Q: The target is a LigA subunit domain-containing protein of the LigAB extradiol ring-cleavage dioxygenase family, from Chloroflexota: MSVYAIHKLLWLSEEDSEFRARLQSDPEEAMKGFAFTAEEVQALRNGDVHTLHQWGVSNFLMRVMPMHGLFGMTNETYRERIGKESPRLQV

The starting binder is a nanobody, numbered sequentially along its chain: QVQLQESGGGLVQPGGSLRLSCAASGSSISDNPLGWYRQAPGKQRELVAAIDTERITFYADSVKGRFTISRDNAKNTVYLQMNSLKPEDTAVYYCTARTSSPFVRYWGQGTQVTVSS

Here is the predicted structure of the unmutated complex.
Amino acid sequence: MSVYAIHKLLWLSEEDSEFRARLQSDPEEAMKGFAFTAEEVQALRNGDVHTLHQWGVSNFLMRVMPMHGLFGMTNETYRERIGKESPRLQV
Amino acid sequence: QVQLQESGGGLVQPGGSLRLSCAASGSSISDNPLGWYRQAPGKQRELVAAIDTERITFYADSVKGRFTISRDNAKNTVYLQMNSLKPEDTAVYYCTARTSSPFVRYWGQGTQVTVSS
């Protein structure tokens, strides 16, 4: 799993307004520019922030998803899905 | 609620180092994801480093390997160690804390970093 690619997508969604607009309007096409696994695409597509955090995606970056409505996220769905902060295994 | 105050900026020669500190007051920041942004004249503010509540870090490619973010929850403080500084690192650096609401976050006043011969 490549947490780096997920972090890069989230960082670009905040820093690059053109990329953000593409991600908002056509998320499947925007994700094709990254080497995501099918599992990663599914987690992003479904706004599965709990699983993303368990994989080691920073909750600093994930909070941009409801901010920009990425993958259909709202503040309410973010709070429902993130739940309690999950412990992460040391690598 | 939370006030953030940066310190440690200044003038430094290329290749030098600086350590920025951001002290929080008003309440504990142990439950807040923290980050450092910078803004150079004429450019948009950019995220350069972040550290979350579980200490997962993120670095922009332009600073990776040179900058290190850390947090000391007991001191209510976040740090940015900046090594191998380059003129392109010249900017005002802001610390920030995100809250449980994605639309609400706290910002410091900023500290100037100037890298020049």

Where do they meet?

A: The structures and binding effects here are all computed, not measured. The nanobody covers a mostly helical site, with framework and CDR residues gathered around the target's Phe60. Nearby on the target are nonpolar Trp11, Leu61 and Met67, polar Asn59, and charged Glu14 and Arg63.

Q: The binder's Phe103, in CDR3, rests against the target's Met67. How does binding shift, if at all, with Phe103→His?

A: It is predicted to shift downward. Histidine keeps that contact and adds a hydrogen bond to the target's Asn75, which probably fails to repay the loss of a greasier ring. The starting design stays.

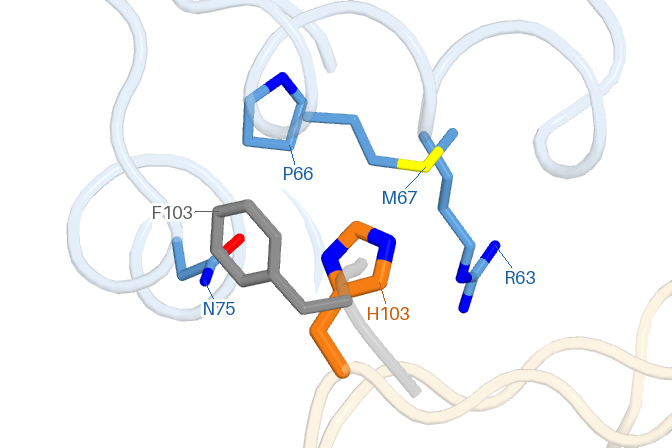
Phe103→His, with the old side chain gray, the new one orange, and the target's Arg63, Pro66, Met67 and Asn75 blue. Here and below, any dashes link polar atoms that lie close in one sampled model; only those that persist from model to model count as bonds in the text.

Q: In the binder, Ile56 touches the target's Gly56 and Ser58. Arg98 lies against the target's Phe60 and Arg63, hydrogen-bonds to the Phe60 backbone and, like Arg105, forms a salt bridge with the target's Glu14. Does Ile56→His + Arg98→Tyr + Arg105→Lys affect binding?

A: It seems to: predicted binding improves, and all three are carried forward. His56 adds a contact with the target's His53, Tyr98 lies against its Phe60, Arg63 and Met67, and Lys105 keeps the salt bridge. An aromatic ring may suit that patch better than a positive charge beside Arg63, but no single substitution can take the credit.

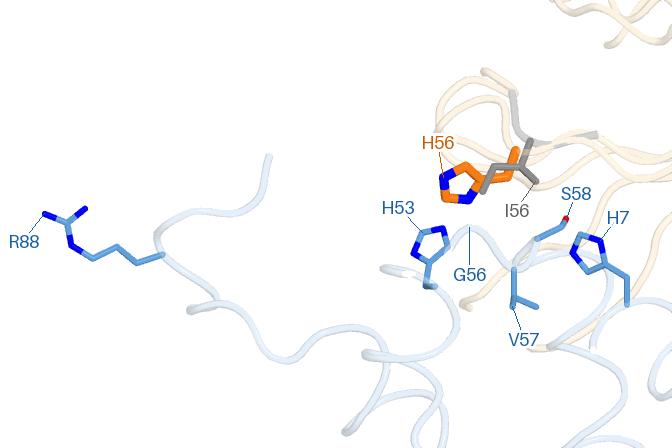
Ile56→His near the target's His53, Gly56, Ser58 and Arg88.

Q: Pro102 in CDR3 now has no steady target contact. Is binding enhanced by Pro102→Gly?

A: No, it is predicted to be greatly diminished, and the model cannot place the binder reliably. Contacts don't explain this. Proline restricts the backbone while glycine frees it, so the loop may lose its shape.

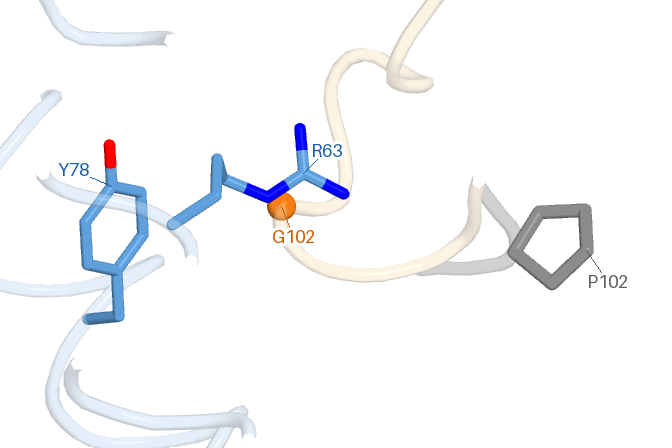
Pro102→Gly near the target's Arg63 and Tyr78.

Q: Pro33 in CDR1 sits against the target's Asn59 and Phe60. Which way does binding move with Pro33→Ala?

A: Downward, in the prediction. Alanine reaches only Phe60, and the binder's Asp52 loses contact with the target's Ser58. The proline ring probably fills this spot more fully.

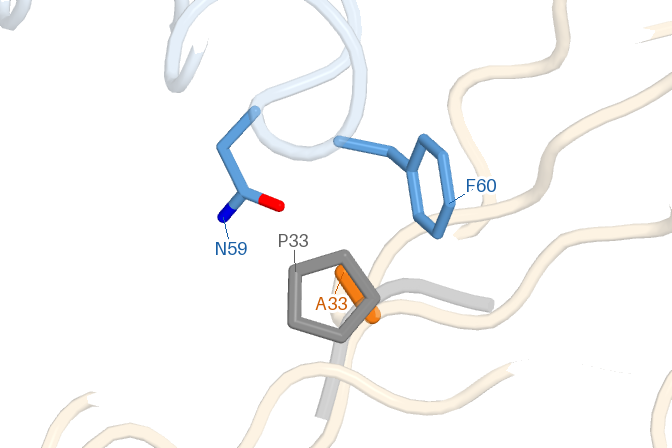
Pro33→Ala beside the target's Asn59 and Phe60.

Q: The binder's Ser28 and Pro102 lack steady target contacts, while Pro33 has the two just described. Tell me whether Ser28→Thr + Pro33→Ala + Pro102→Gly affects binding.

A: Predicted binding weakens sharply, with no dependable pose. Each proline substitution is unfavorable alone, so this says little about Thr28.

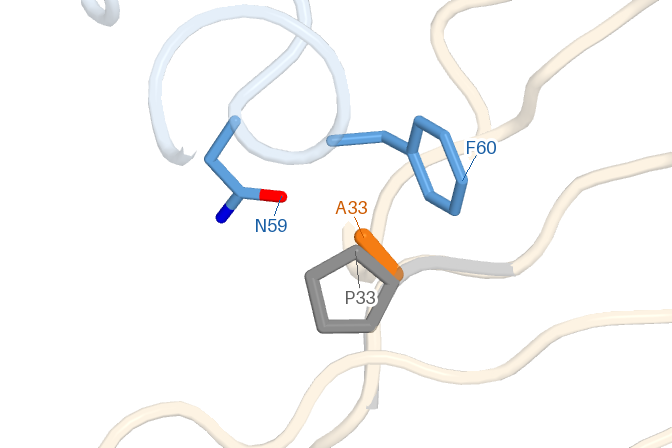
Pro33→Ala, one of this trial's substitutions, with the target's Asn59 and Phe60.

Q: The binder's Gly35 just grazes the target's Phe60. Does Gly35→Glu enhance binding?

A: No, computed binding falls steeply, and no convincing arrangement emerges. Glycine likely leaves room for the target's ring, whereas glutamate brings both bulk and charge into a nonpolar space.

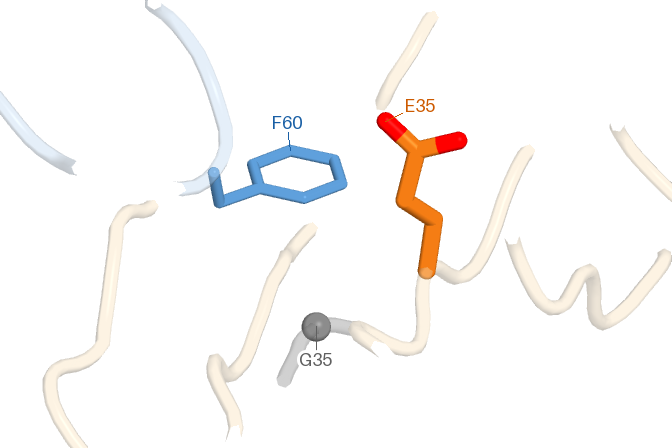
Gly35→Glu beside the target's Phe60.

Q: In the binder, Asp31 has no steady contact, His56 touches the target's His53, Gly56 and Ser58, and Val104 brushes its Arg63. How does binding shift with Asp31→Thr + His56→Ile + Val104→Ala?

A: It is predicted to shift far downward. The pose moves: Ile56 meets the target's His7 and Ser58, while Thr31 and Ala104 make no steady contact. The binder's Tyr37 switches its hydrogen bond from the target's Glu14 to Glu15. The rearrangement may be the cost, but it cannot be pinned on one substitution.

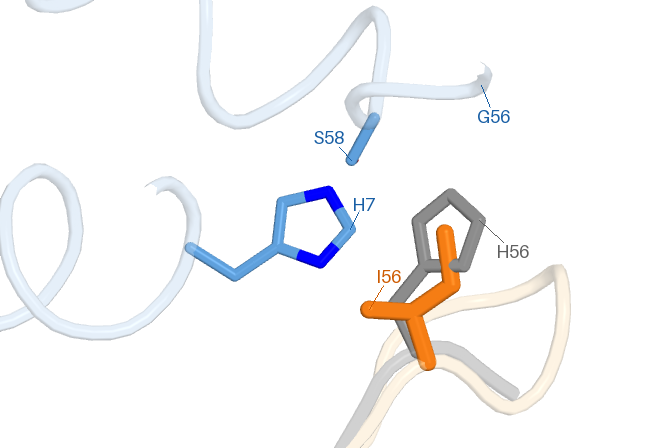
His56→Ile with the target's His7, Gly56 and Ser58.

Q: Thr96 in CDR3 presses against the target's Phe60. Does Thr96→Asp make a difference?

A: It seems to: modelled binding weakens greatly. Aspartate hardly reaches Phe60, and the binder's Tyr37 loses its contact with that ring too. Burying a carboxylate beside a nonpolar ring is probably costly.

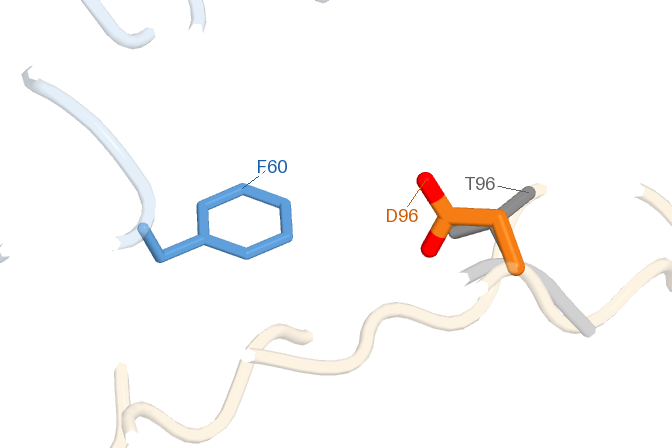
Thr96→Asp beside the target's Phe60.

Q: The binder's Phe58 contacts the target's His7, Trp11 and Leu61. Tyr98 covers the target's Phe60, Arg63 and Met67, and Phe103 its Arg63, Asn75, Tyr78 and Arg79. Is binding enhanced by Phe58→Val + Tyr98→Ser + Phe103→Ala?

A: No, it is predicted to be diminished. Val58 keeps only the Leu61 contact, while Ser98 and Ala103 merely skim the target. Removing three rings likely sacrifices too much packing, though their separate effects are unresolved here.

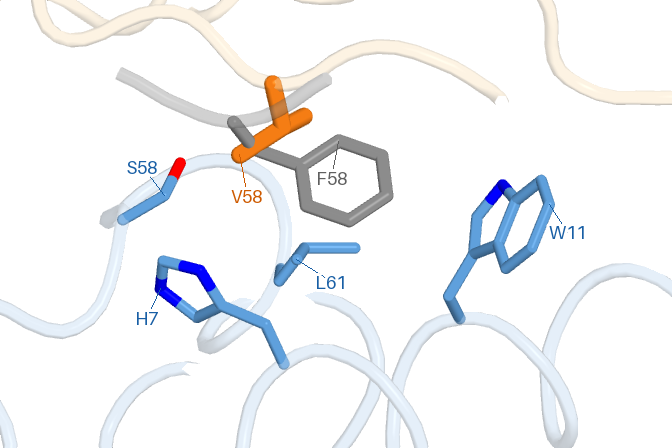
Phe58→Val with the target's His7, Trp11, Ser58 and Leu61.

Q: Ser100 in CDR3 lightly touches the target's Arg63. Does binding shift with Ser100→Gln?

A: Not appreciably, by the prediction, and serine stays. Glutamine only brushes the target's Arg63 and Lys84, suggesting a peripheral position.

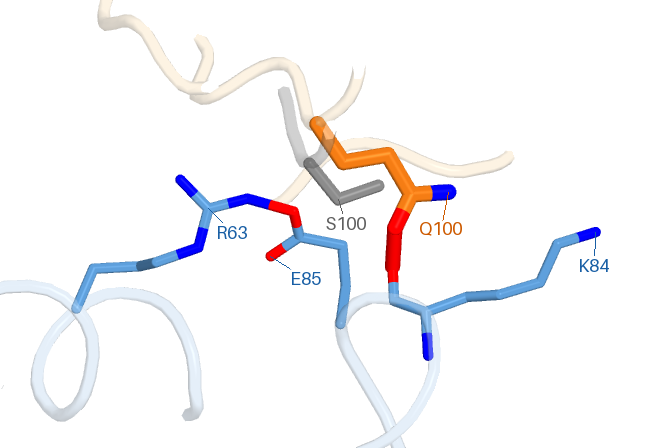
Ser100→Gln near the target's Arg63, Lys84 and Glu85.

Q: Ala50 in CDR2 sits against the target's Phe60. Tell me whether Ala50→Val affects binding.

A: It seems to: predicted binding improves, so Val50 joins the best design so far. Valine touches the target's Trp11 as well as Phe60. Its extra methyl groups probably fill space between the rings, outweighing a few contacts lost by the binder's Leu47 and Asp52.

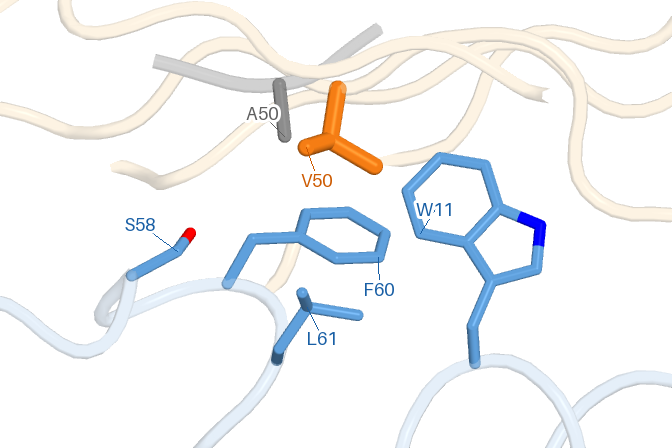
Ala50→Val with the target's Trp11, Ser58, Phe60 and Leu61.

Q: The binder's Tyr98 still lies against the target's Phe60, Arg63 and Met67. Is binding enhanced by Tyr98→Trp?

A: No, it is predicted to be essentially unaltered, so tyrosine remains. Tryptophan keeps those contacts, reaches the target's Val64 and hydrogen-bonds to its Phe60 backbone. Either ring seems to cover the patch adequately, and the extra contacts bring no clear gain.

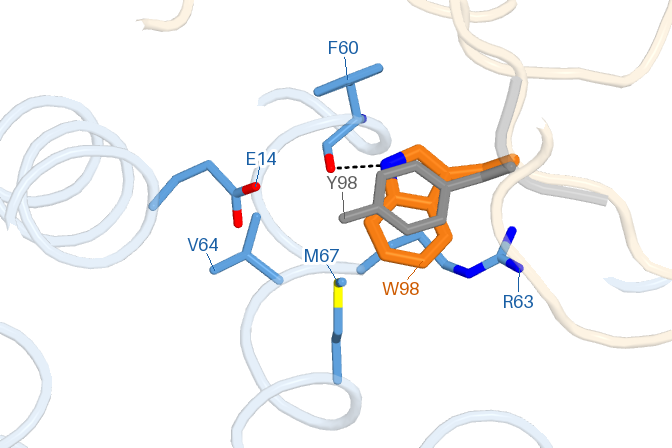
Tyr98→Trp with the target's Phe60, Arg63, Val64 and Met67.

Q: From that same tyrosine, how does binding shift with Tyr98→Glu?

A: Far downward in the prediction, with no trustworthy pose. Glutamate might seem a partner for the target's Arg63, but it probably loses the ring's packing and brings negative charge near the target's Glu14.

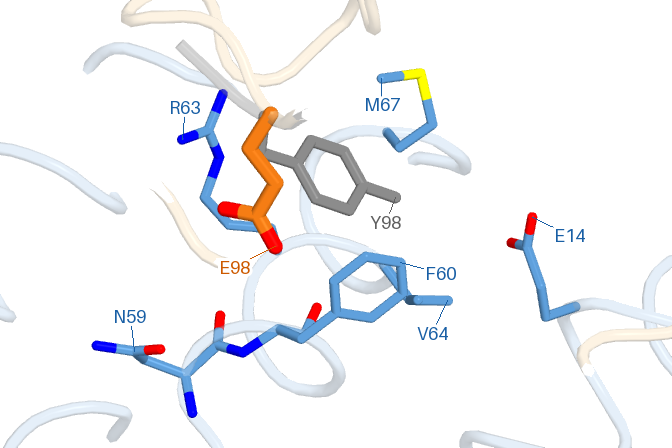
Tyr98→Glu with the target's Glu14, Phe60, Arg63 and Met67.

Q: Lys105 in CDR3 forms a salt bridge with the target's Glu14 and touches its Met67. Does Lys105→Tyr affect binding?

A: Computed binding weakens severely, and the binder's placement becomes uncertain. Arginine and lysine both pair with Glu14 from here, so losing the positive charge is a likely cause, though the ring's bulk could contribute.

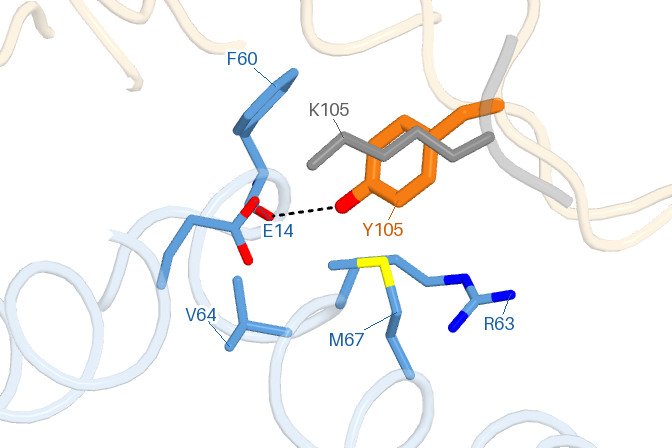
Lys105→Tyr near the target's Glu14, Arg63 and Met67.

Q: Asp52 in CDR2 makes only glancing contact with the target's Ser58, Asn59 and Phe60. Is binding enhanced by Asp52→Tyr?

A: No, it is predicted to be much diminished, and the model finds no reliable pose. Those light contacts explain little. Tyrosine may be too large, or aspartate may help shape the loop.

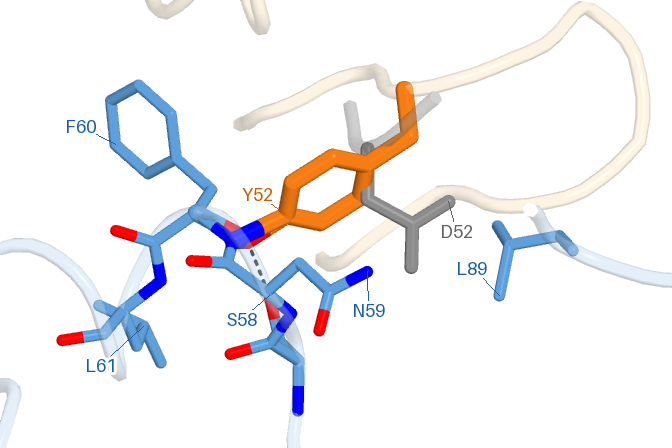
Asp52→Tyr near the target's Ser58, Asn59, Phe60 and Leu61.

Q: In the best design so far, the binder's Phe58 touches the target's His7 and Ser58. How does binding shift with Phe58→Val alone?

A: It is predicted to shift upward, and Val58 is kept. Valine contacts the target's His7, Trp11 and Leu61, and the binder's Asp52 settles against the target's Asn59. The smaller side chain may fit better alongside Val50. The earlier trial containing Val58 lacked Val50 and also removed two CDR3 rings, so it did not isolate this effect.

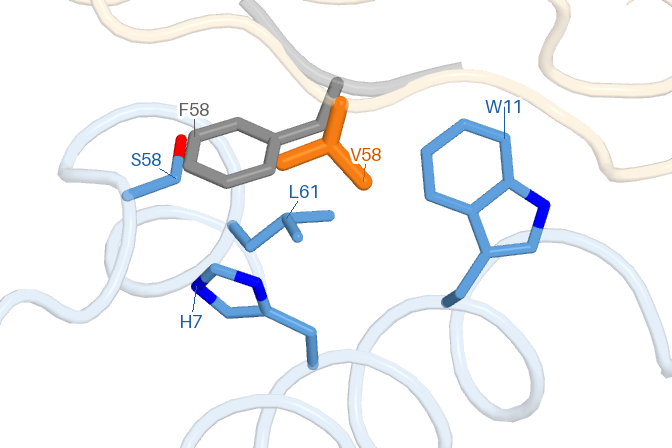
Phe58→Val as a single substitution, with the target's His7, Trp11, Ser58 and Leu61.

Q: With both valines present, the binder's Pro33 still touches the target's Asn59 and Phe60. Tell me whether Pro33→Ala affects binding here.

A: It seems to: predicted binding weakens greatly, and proline stays. The binder adopts a different pose, with Ala33 against the target's Trp11 and Phe60. Alanine again lacks the Asn59 contact, suggesting that proline helps position the binder.

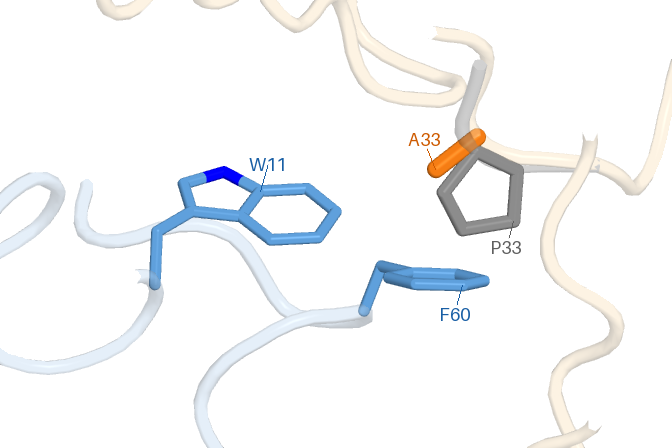
Pro33→Ala with the target's Trp11 and Phe60.

Q: Which design comes out best overall?

A: The one carrying Ala50→Val + Ile56→His + Phe58→Val + Arg98→Tyr + Arg105→Lys. It is predicted to bind far better than the start, with a confidently modelled interface. Its sequence is: QVQLQESGGGLVQPGGSLRLSCAASGSSISDNPLGWYRQAPGKQRELVAVIDTERHTVYADSVKGRFTISRDNAKNTVYLQMNSLKPEDTAVYYCTAYTSSPFVKYWGQGTQVTVSS

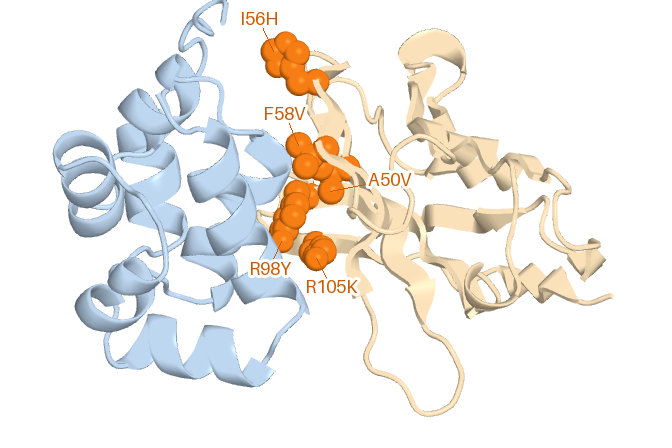
The final complex, with the target pale blue, the binder pale orange, and side chains that differ from the start as orange spheres.

Q: What does this target want from a binder?

A: The predictions favor snug, uncharged packing around the target's Phe60 and Trp11. The binder supplies it through Pro33, Tyr37, Leu47, Thr96 and the compact valines at 50 and 58, with Gly35 apparently leaving room. In CDR3 they favor tyrosine or tryptophan at 98, over the target's Phe60, Arg63 and Met67, and phenylalanine at 103, against its Arg63, Asn75, Tyr78 and Arg79.

Around that core, they favor a positive side chain at binder position 105 for the target's Glu14, which also hydrogen-bonds with the binder's Tyr37. In the final model, the binder's Thr53 hydrogen-bonds to the target's Asn59, and its Asp52, Glu54 and His56 engage the target's Arg88, though no trial isolates the value of those contacts.

The predictions argue against acidic side chains at binder positions 35, 96 and 98, tyrosine at 52 or 105, and giving up either Pro33 or Pro102, even though the latter makes no steady contact with the target.